# Editing a minibinder against a bacterial sugar-phosphate isomerase

The target, a sugar-phosphate isomerase of the RpiB/LacA/LacB family: MAAHAKIYLASDHAGVELRKAVAAHIVAQGLQVVDLGPDDGSSVDYPDYGEKLAMALSDDADARGVAICGSGIGISIAVNRFPWARAALVTSAEAARLSREHNNANVIALGERLISQETALACIDAFLATDFEGGRHARRVDKLTKLSP

The starting binder, 64 residues long: NRLIAEIEALVAISSEGLSASEKQRLQNKKLKVAWEIYRALKEEPEKFTAAERARLRELAEMLQ

Predicted starting complex, target first:
């Protein structure tokens, strides 16, 4: 990850507490966080926040994103509508690492109701520390990008 | 048209000699502009002539 890379965070209302914990964890490591909200637990629509995250990444190619909802599934689908974004829904640090190594994921999606906070923080650490392997994986990622219309 | 000329200039930028990080930045910019073209053609096609729409589709394909 680039030395000045920003980590953008977004959730719906179901992921607000995990998002706050993730933000504090990343800041404690001396990394730069941009928290896209929402600011409180009022009901919001995960597609709007998935879009906010994807649009922020479009302007910052070195950035990474963390997207959280109840299961992580809906917000991952939303983020993956944007061809420059590759969101991986993960439930383990191993999956987070593989999403980087093989798939060049620039967003990790987490479910506040599916994993413990401890597991979520381990996923974040693996995601932020792991480089894309390139090689044969780069060709497949390029094919994925070209599936957009 | 100034918009079309700007897109043509972006299409012409080569990734040759760029670092991996620079290539990724250029690719993301090209992908975002292509996405914006398709969105504009879908939501507000009447803002363009038929010739402009055809050119914009061609440019969007070249950006990917």
């Amino acid at each position: 990850m680039a030395a000045h890379a920003k980590i953008y965070l977004a959730s719906d209302h179901a992921g607000v507490e995990l998002r706050k914990a993730v933000a504090a964890h990343i800041v404690a490591q001396g990394l730069q966080v941009v928290d896209l909200g929402p600011d409180d637990g009022s009901s919001v629509d995960y597609p709007d926040y998935g879009e906010k995250l994807a649009m922020a990444l479009s302007d910052d190619a070195d950035a990474r994103g963390v997207a959280i909802c109840g299961s992580g599934i809906g917000i991952s689908i939303a983020v993956n509508r944007f061809p420059w974004a590759r969101a991986a829904l993960v439930t383990s640090a191993e999956a987070a690492r593989l999403s980087r190594e093989h798939n060049n994921a620039n967003v990790i999606a987490l479910g506040e109701r599916l994993i413990s906070q401890e597991t979520a923080l381990a996923c974040i650490d693996a995601f932020l520390a792991t480089d894309f392997e390139g090689g044969r994986h780069a060709r497949r990622v390029d094919k994925l990008t070209k599936l957009s219309p | 048209n100034r918009l079309i000329a700007e897109i043509e200039a972006l299409v012409a930028i080569s990734s040759e000699g760029l670092s991996a990080s620079e290539k990724q930045r250029l690719q993301n910019k090209k992908l975002k502009v292509a996405w914006e073209i398709y969105r504009a053609l879908k939501e507000e096609p009447e803002k363009f002539t038929a010739a402009e729409r055809a050119r914009l589709r061609e440019l969007a394909e070249m950006l990917q």

The site combines helical target residues, including E51, M55, S58, D59 and T145, with loop residues such as A61, D62, F82, W84 and P149. The binder meets it mainly through helix 2, with S21, R25 and N28 toward one end, L31, K32 and W35 in the middle, and Y38 and R39 beyond. Its last residue, Q64, also reaches the target.

All structures and binding outcomes here are computed predictions, not measurements. Each trial edits the running best, initially the starting binder.

## Trial 1: N28S and Q64F

Together, N28S and Q64F are predicted to be deleterious. Originally, N28 rests on target A61 and Q64 hydrogen-bonds to the backbone of target P149. The edited binder cannot be placed reliably, and neither edit can be singled out.

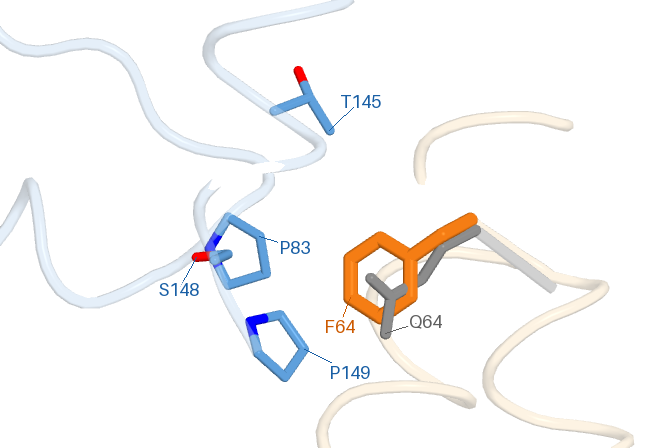
Q64F near target P83, T145, S148 and P149, with the old side chain gray, the new one orange and target residues blue. Here and below, any dashes link polar atoms that lie close in one sampled model; the text goes by what most predictions agree on, which may be fewer bonds.

## Trial 2: K32R

K32R is predicted to be neutral. Arginine preserves lysine's hydrogen bond to target S58, salt bridge with D59 and packing against S58 and W84. Added contact with target M55 brings no clear advantage, so the edit is not kept.

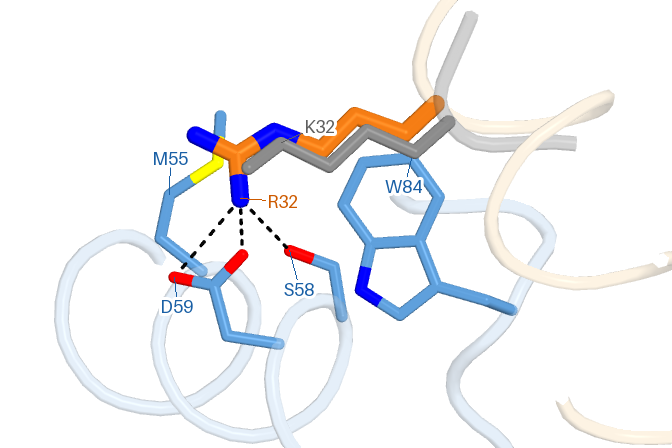
K32R among target M55, S58, D59 and W84.

## Trial 3: L31Q

The L31Q variant is inferior by the score. Leucine lies against target W84 and T145, whereas glutamine leaves the binding arrangement uncertain. A polar amide probably suits this partly aromatic surface poorly.

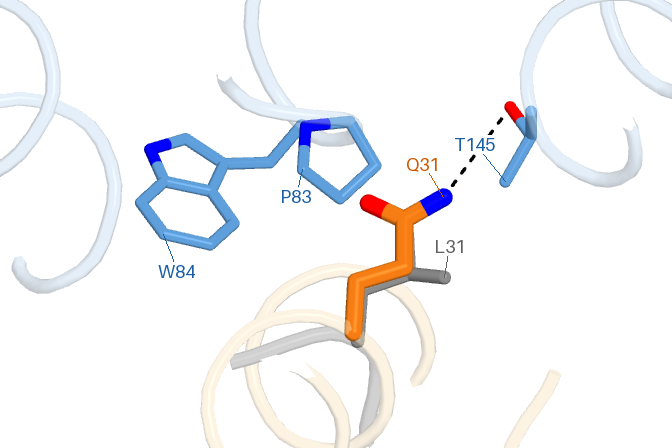
L31Q beside target P83, W84 and T145.

## Trial 4: N28W

N28W is predicted to be strongly deleterious. The small asparagine fits against target A61, and no dependable complex emerges with tryptophan. Its double ring may be too large for the space.

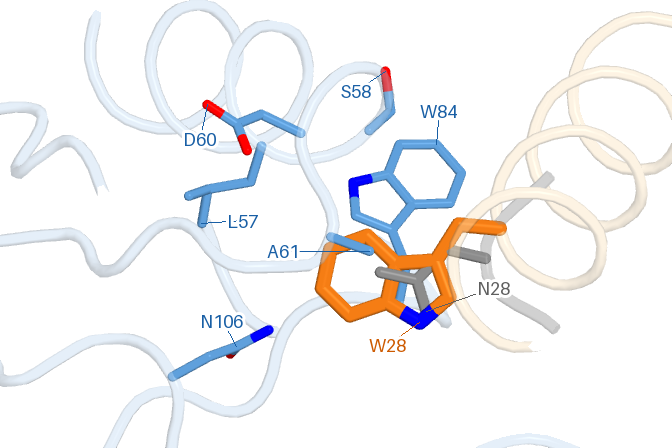
N28W near target L57, S58, A61 and W84.

## Trial 5: Y38M and R39K

Combining Y38M with R39K leaves the score about level. Tyrosine's packing and backbone hydrogen bond at target P149 disappear, as does arginine's salt bridge with target E51. Neither replacement makes a lasting contact, suggesting that these interactions are dispensable.

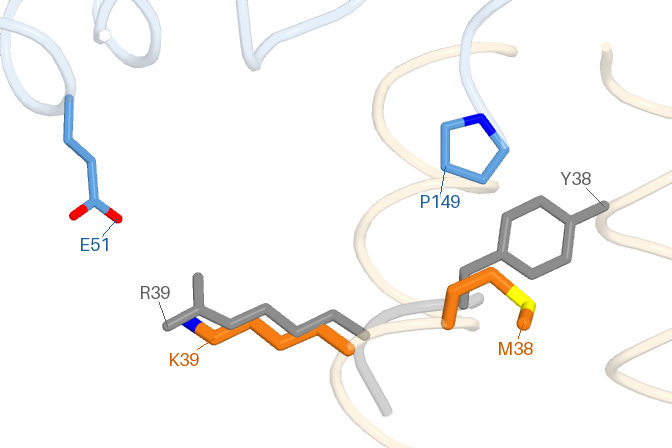
Y38M and R39K with target E51 and P149.

## Trial 6: W35L

With W35L, the design is inferior by the score. Tryptophan spans target M55, F82 and W84, while the leucine variant has no reliable placement. A smaller, branched side chain probably covers this hydrophobic patch less well.

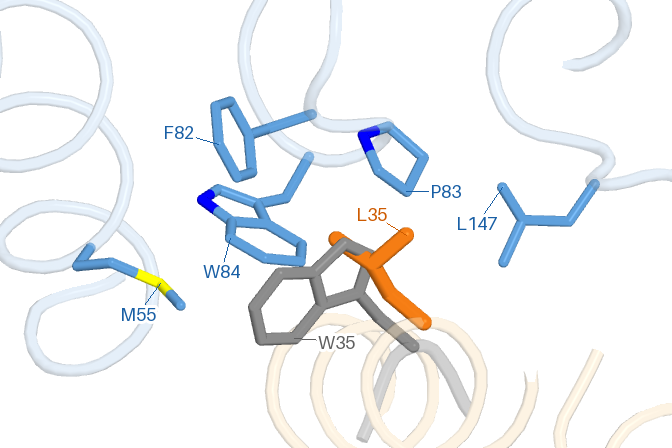
W35L facing target M55, F82 and W84.

## Trial 7: R25K

The prediction for R25K is neutral. Lysine stays against target A61 but lacks arginine's salt bridge with target D62, so that charge pair appears to contribute little.

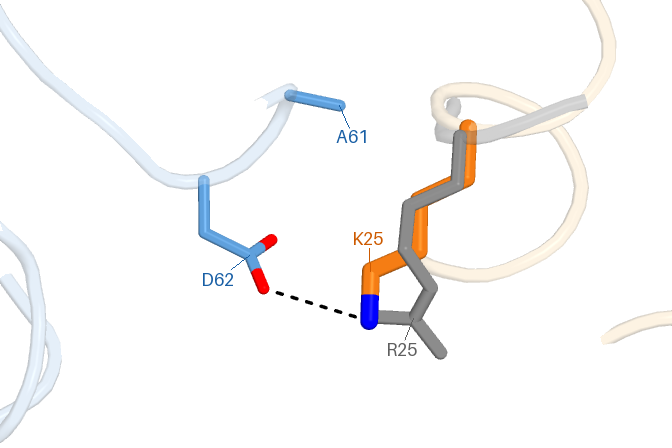
R25K beside target A61 and D62.

## Trial 8: R39H

R39H is predicted to be neutral. Histidine gives up the salt bridge with target E51 and finds no stable partner, while binder Q24 gains contact with target A61. As in trial 5, the bridge seems expendable.

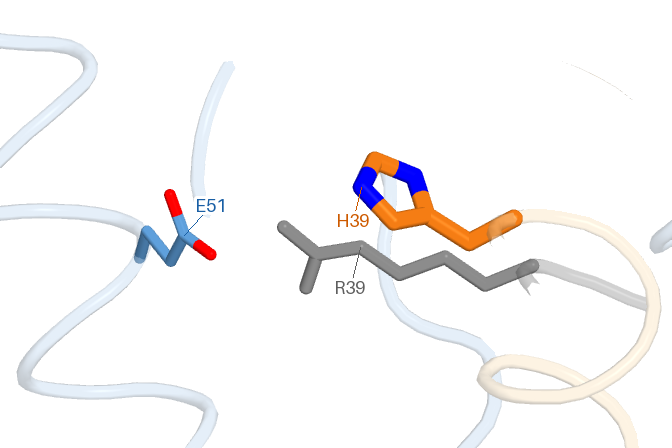
R39H with target E51.

## Trial 9: K32A and Y38M

The pair K32A and Y38M is predicted to be deleterious. The model is too uncertain to define new contacts, but alanine lacks the reach and charge with which lysine engages target S58, D59 and W84. Since Y38M is tolerated in trial 5, K32A is the likelier cause, though it is not tested alone.

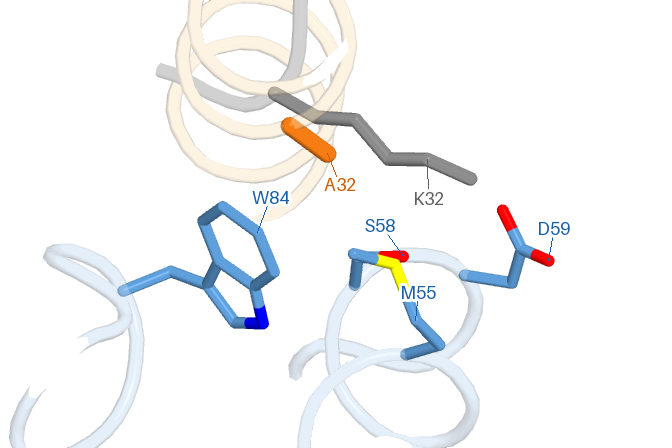
K32A among target M55, S58, D59 and W84.

## Trial 10: R25M and W35V

R25M with W35V gives a design inferior by the score. No trustworthy complex results. Methionine cannot form a salt bridge with target D62, and valine offers little surface to target M55, F82 and W84. Trials 6 and 7 point toward the lost ring, without proving it responsible.

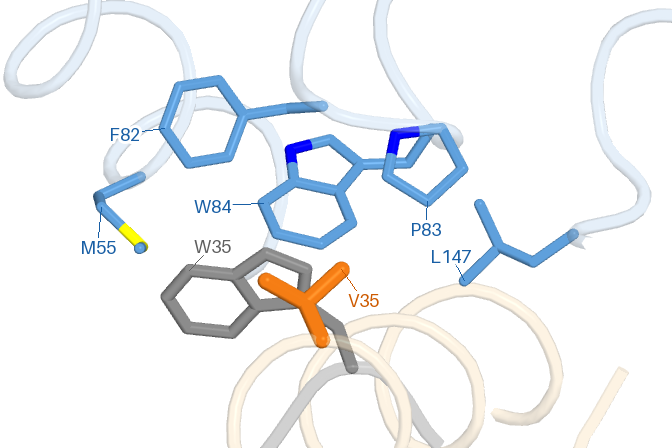
W35V facing target M55, F82 and W84.

## Trial 11: Q24V and K32W

Q24V and K32W together are far inferior by the score. Q24 only grazes target A61, R86 and N104, whereas K32 bonds to target S58 and D59. A bulky, uncharged ring at 32 could disrupt those bonds, but paired edits and an uncertain structure leave the cause open.

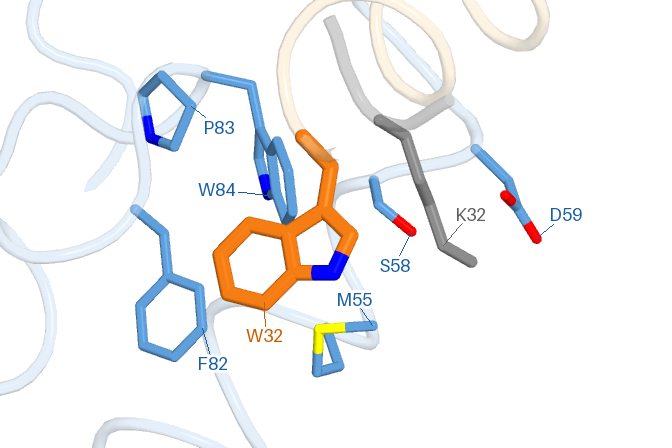
K32W near target M55, S58, D59 and W84.

## Trial 12: Y38F and Q64S

The joint effect of Y38F and Q64S is predicted to be neutral. Phenylalanine still leans on target P149, but both hydrogen bonds to that residue's backbone are lost, apparently at little cost.

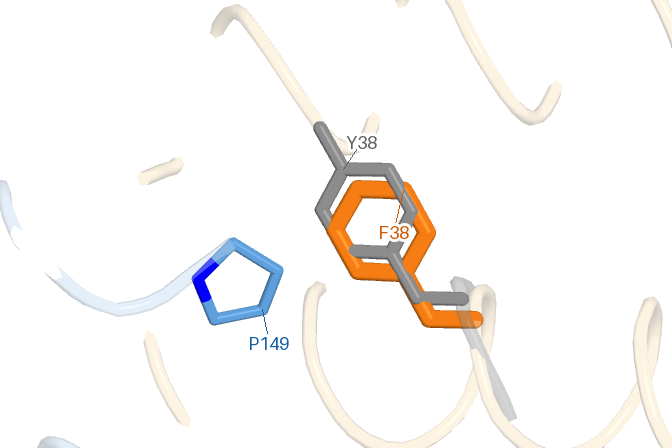
Y38F beside target P149.

## Trial 13: S21H and W35F

S21H plus W35F roughly matches the running best, still the starting binder. Histidine retains the hydrogen bond to target D62 and adds packing there. Phenylalanine loses target M55 but holds F82 and W84. Set beside the leucine and valine variants, this suggests that an aromatic ring matters at 35.

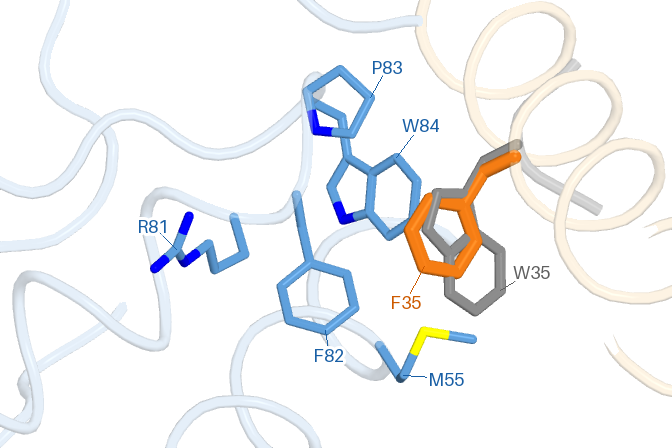
W35F facing target M55, F82 and W84.

## Trial 14: K32R and Y38K

K32R with Y38K is predicted to be beneficial, and both edits enter the running best. R32 adds target M55 to its contacts with S58 and W84, although the D59 salt bridge is absent here. K38 reproduces tyrosine's packing and backbone hydrogen bond at target P149. Because K32R alone is neutral, the gain presumably comes from Y38K or the combination; the contacts do not explain it.

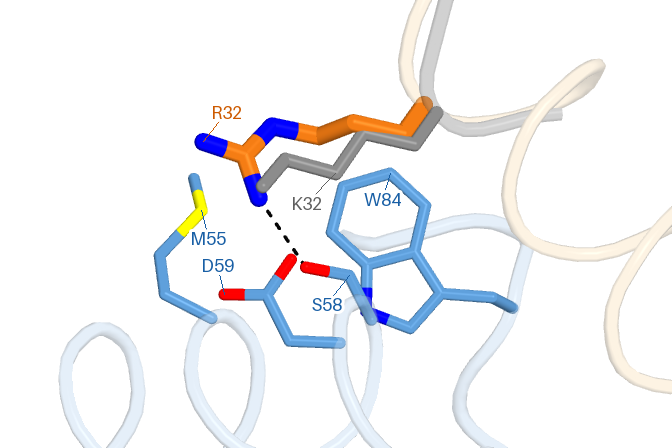
K32R with target M55, S58, D59 and W84.

## Trial 15: S21R and R25E

Against the new running best, S21R and R25E are predicted to be neutral and are not kept. R21 touches target D62 without serine's hydrogen bond, and E25 keeps target A61 but loses the D62 salt bridge. Binder N28 gains contact with target W84. Even charge reversal at 25 is tolerated in this pairing.

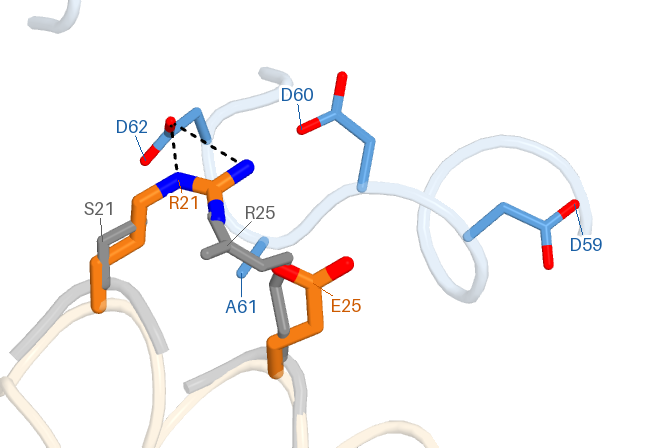
R25E and S21R near target D59, D60, A61 and D62.

## Trial 16: Q24N

Q24N is superior by the score and is carried forward. The shorter amide only brushes target A61, as glutamine does, and now also D62. Elsewhere, binder N28 gains a hydrogen bond to the backbone of target L57, and R32 loses target M55. The benefit may be indirect, perhaps through a small shift of the helix.

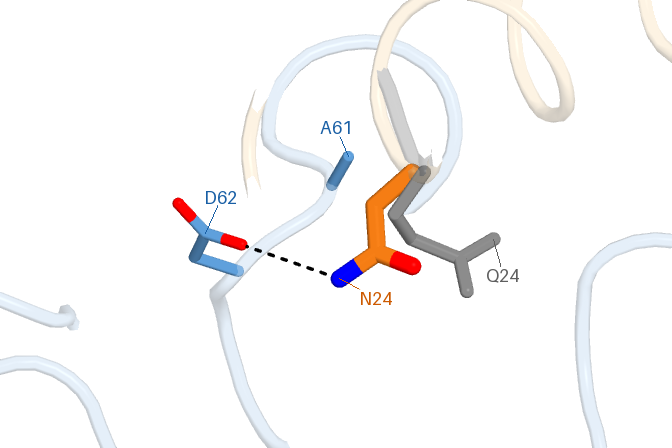
Q24N beside target A61 and D62.

## Trial 17: R25K and N28T

R25K and N28T are jointly predicted to be beneficial, and both are kept. Position 25 stays against target A61. Threonine gives up the hydrogen bond to target L57 but nestles against S58 and W84 as well as A61. Binder N24 now meets target A61 and hydrogen-bonds to its backbone. R25K is neutral in trial 7, which hints that threonine's compact fit matters, but N28T is not isolated.

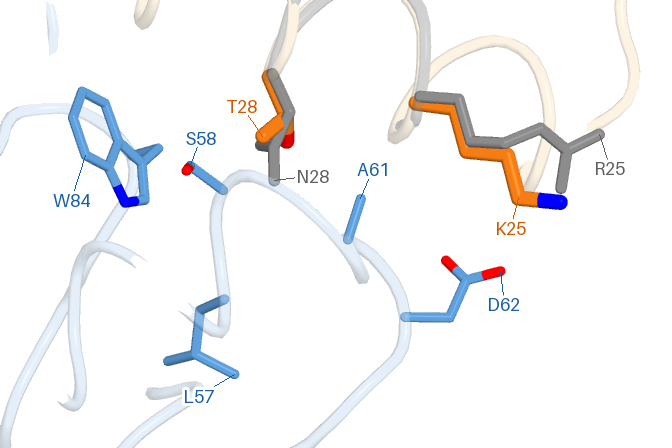
N28T and R25K among target L57, S58, A61, D62 and W84.

## The final design

The overall best comes from trial 17 and is far superior to the start by the score. It carries Q24N, R25K, N28T, K32R and Y38K, and its interface is predicted with confidence. In the final model, R32 engages target M55 and D59 as well as S58 and W84, and N24 also hydrogen-bonds to target D62.

Its sequence: NRLIAEIEALVAISSEGLSASEKNKLQTKKLRVAWEIKRALKEEPEKFTAAERARLRELAEMLQ

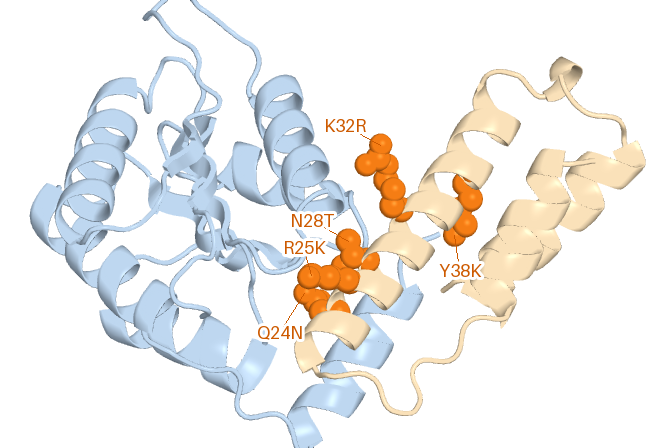
The final complex, with the target pale blue, the binder pale orange and side chains that differ from the start as orange spheres.

## What this target wants from a binder

The predictions favor a helix whose positions 28, 31, 32 and 35 gather around target W84. They prefer a compact residue such as threonine at 28, hydrophobic leucine at 31, a long, positive side chain at 32 and an aromatic ring at 35. Asparagine at 24 supports this core, and lysine at 38 is favored alongside R32.

Binder positions 21, 25, 38 and 39 tolerate more variety, and the salt bridges to target E51 and D62 appear optional. The changes to avoid, on these predictions, lie in the center: great bulk at 28, a polar amide at 31, a smaller aliphatic residue at 35 and, probably, alanine or tryptophan at 32.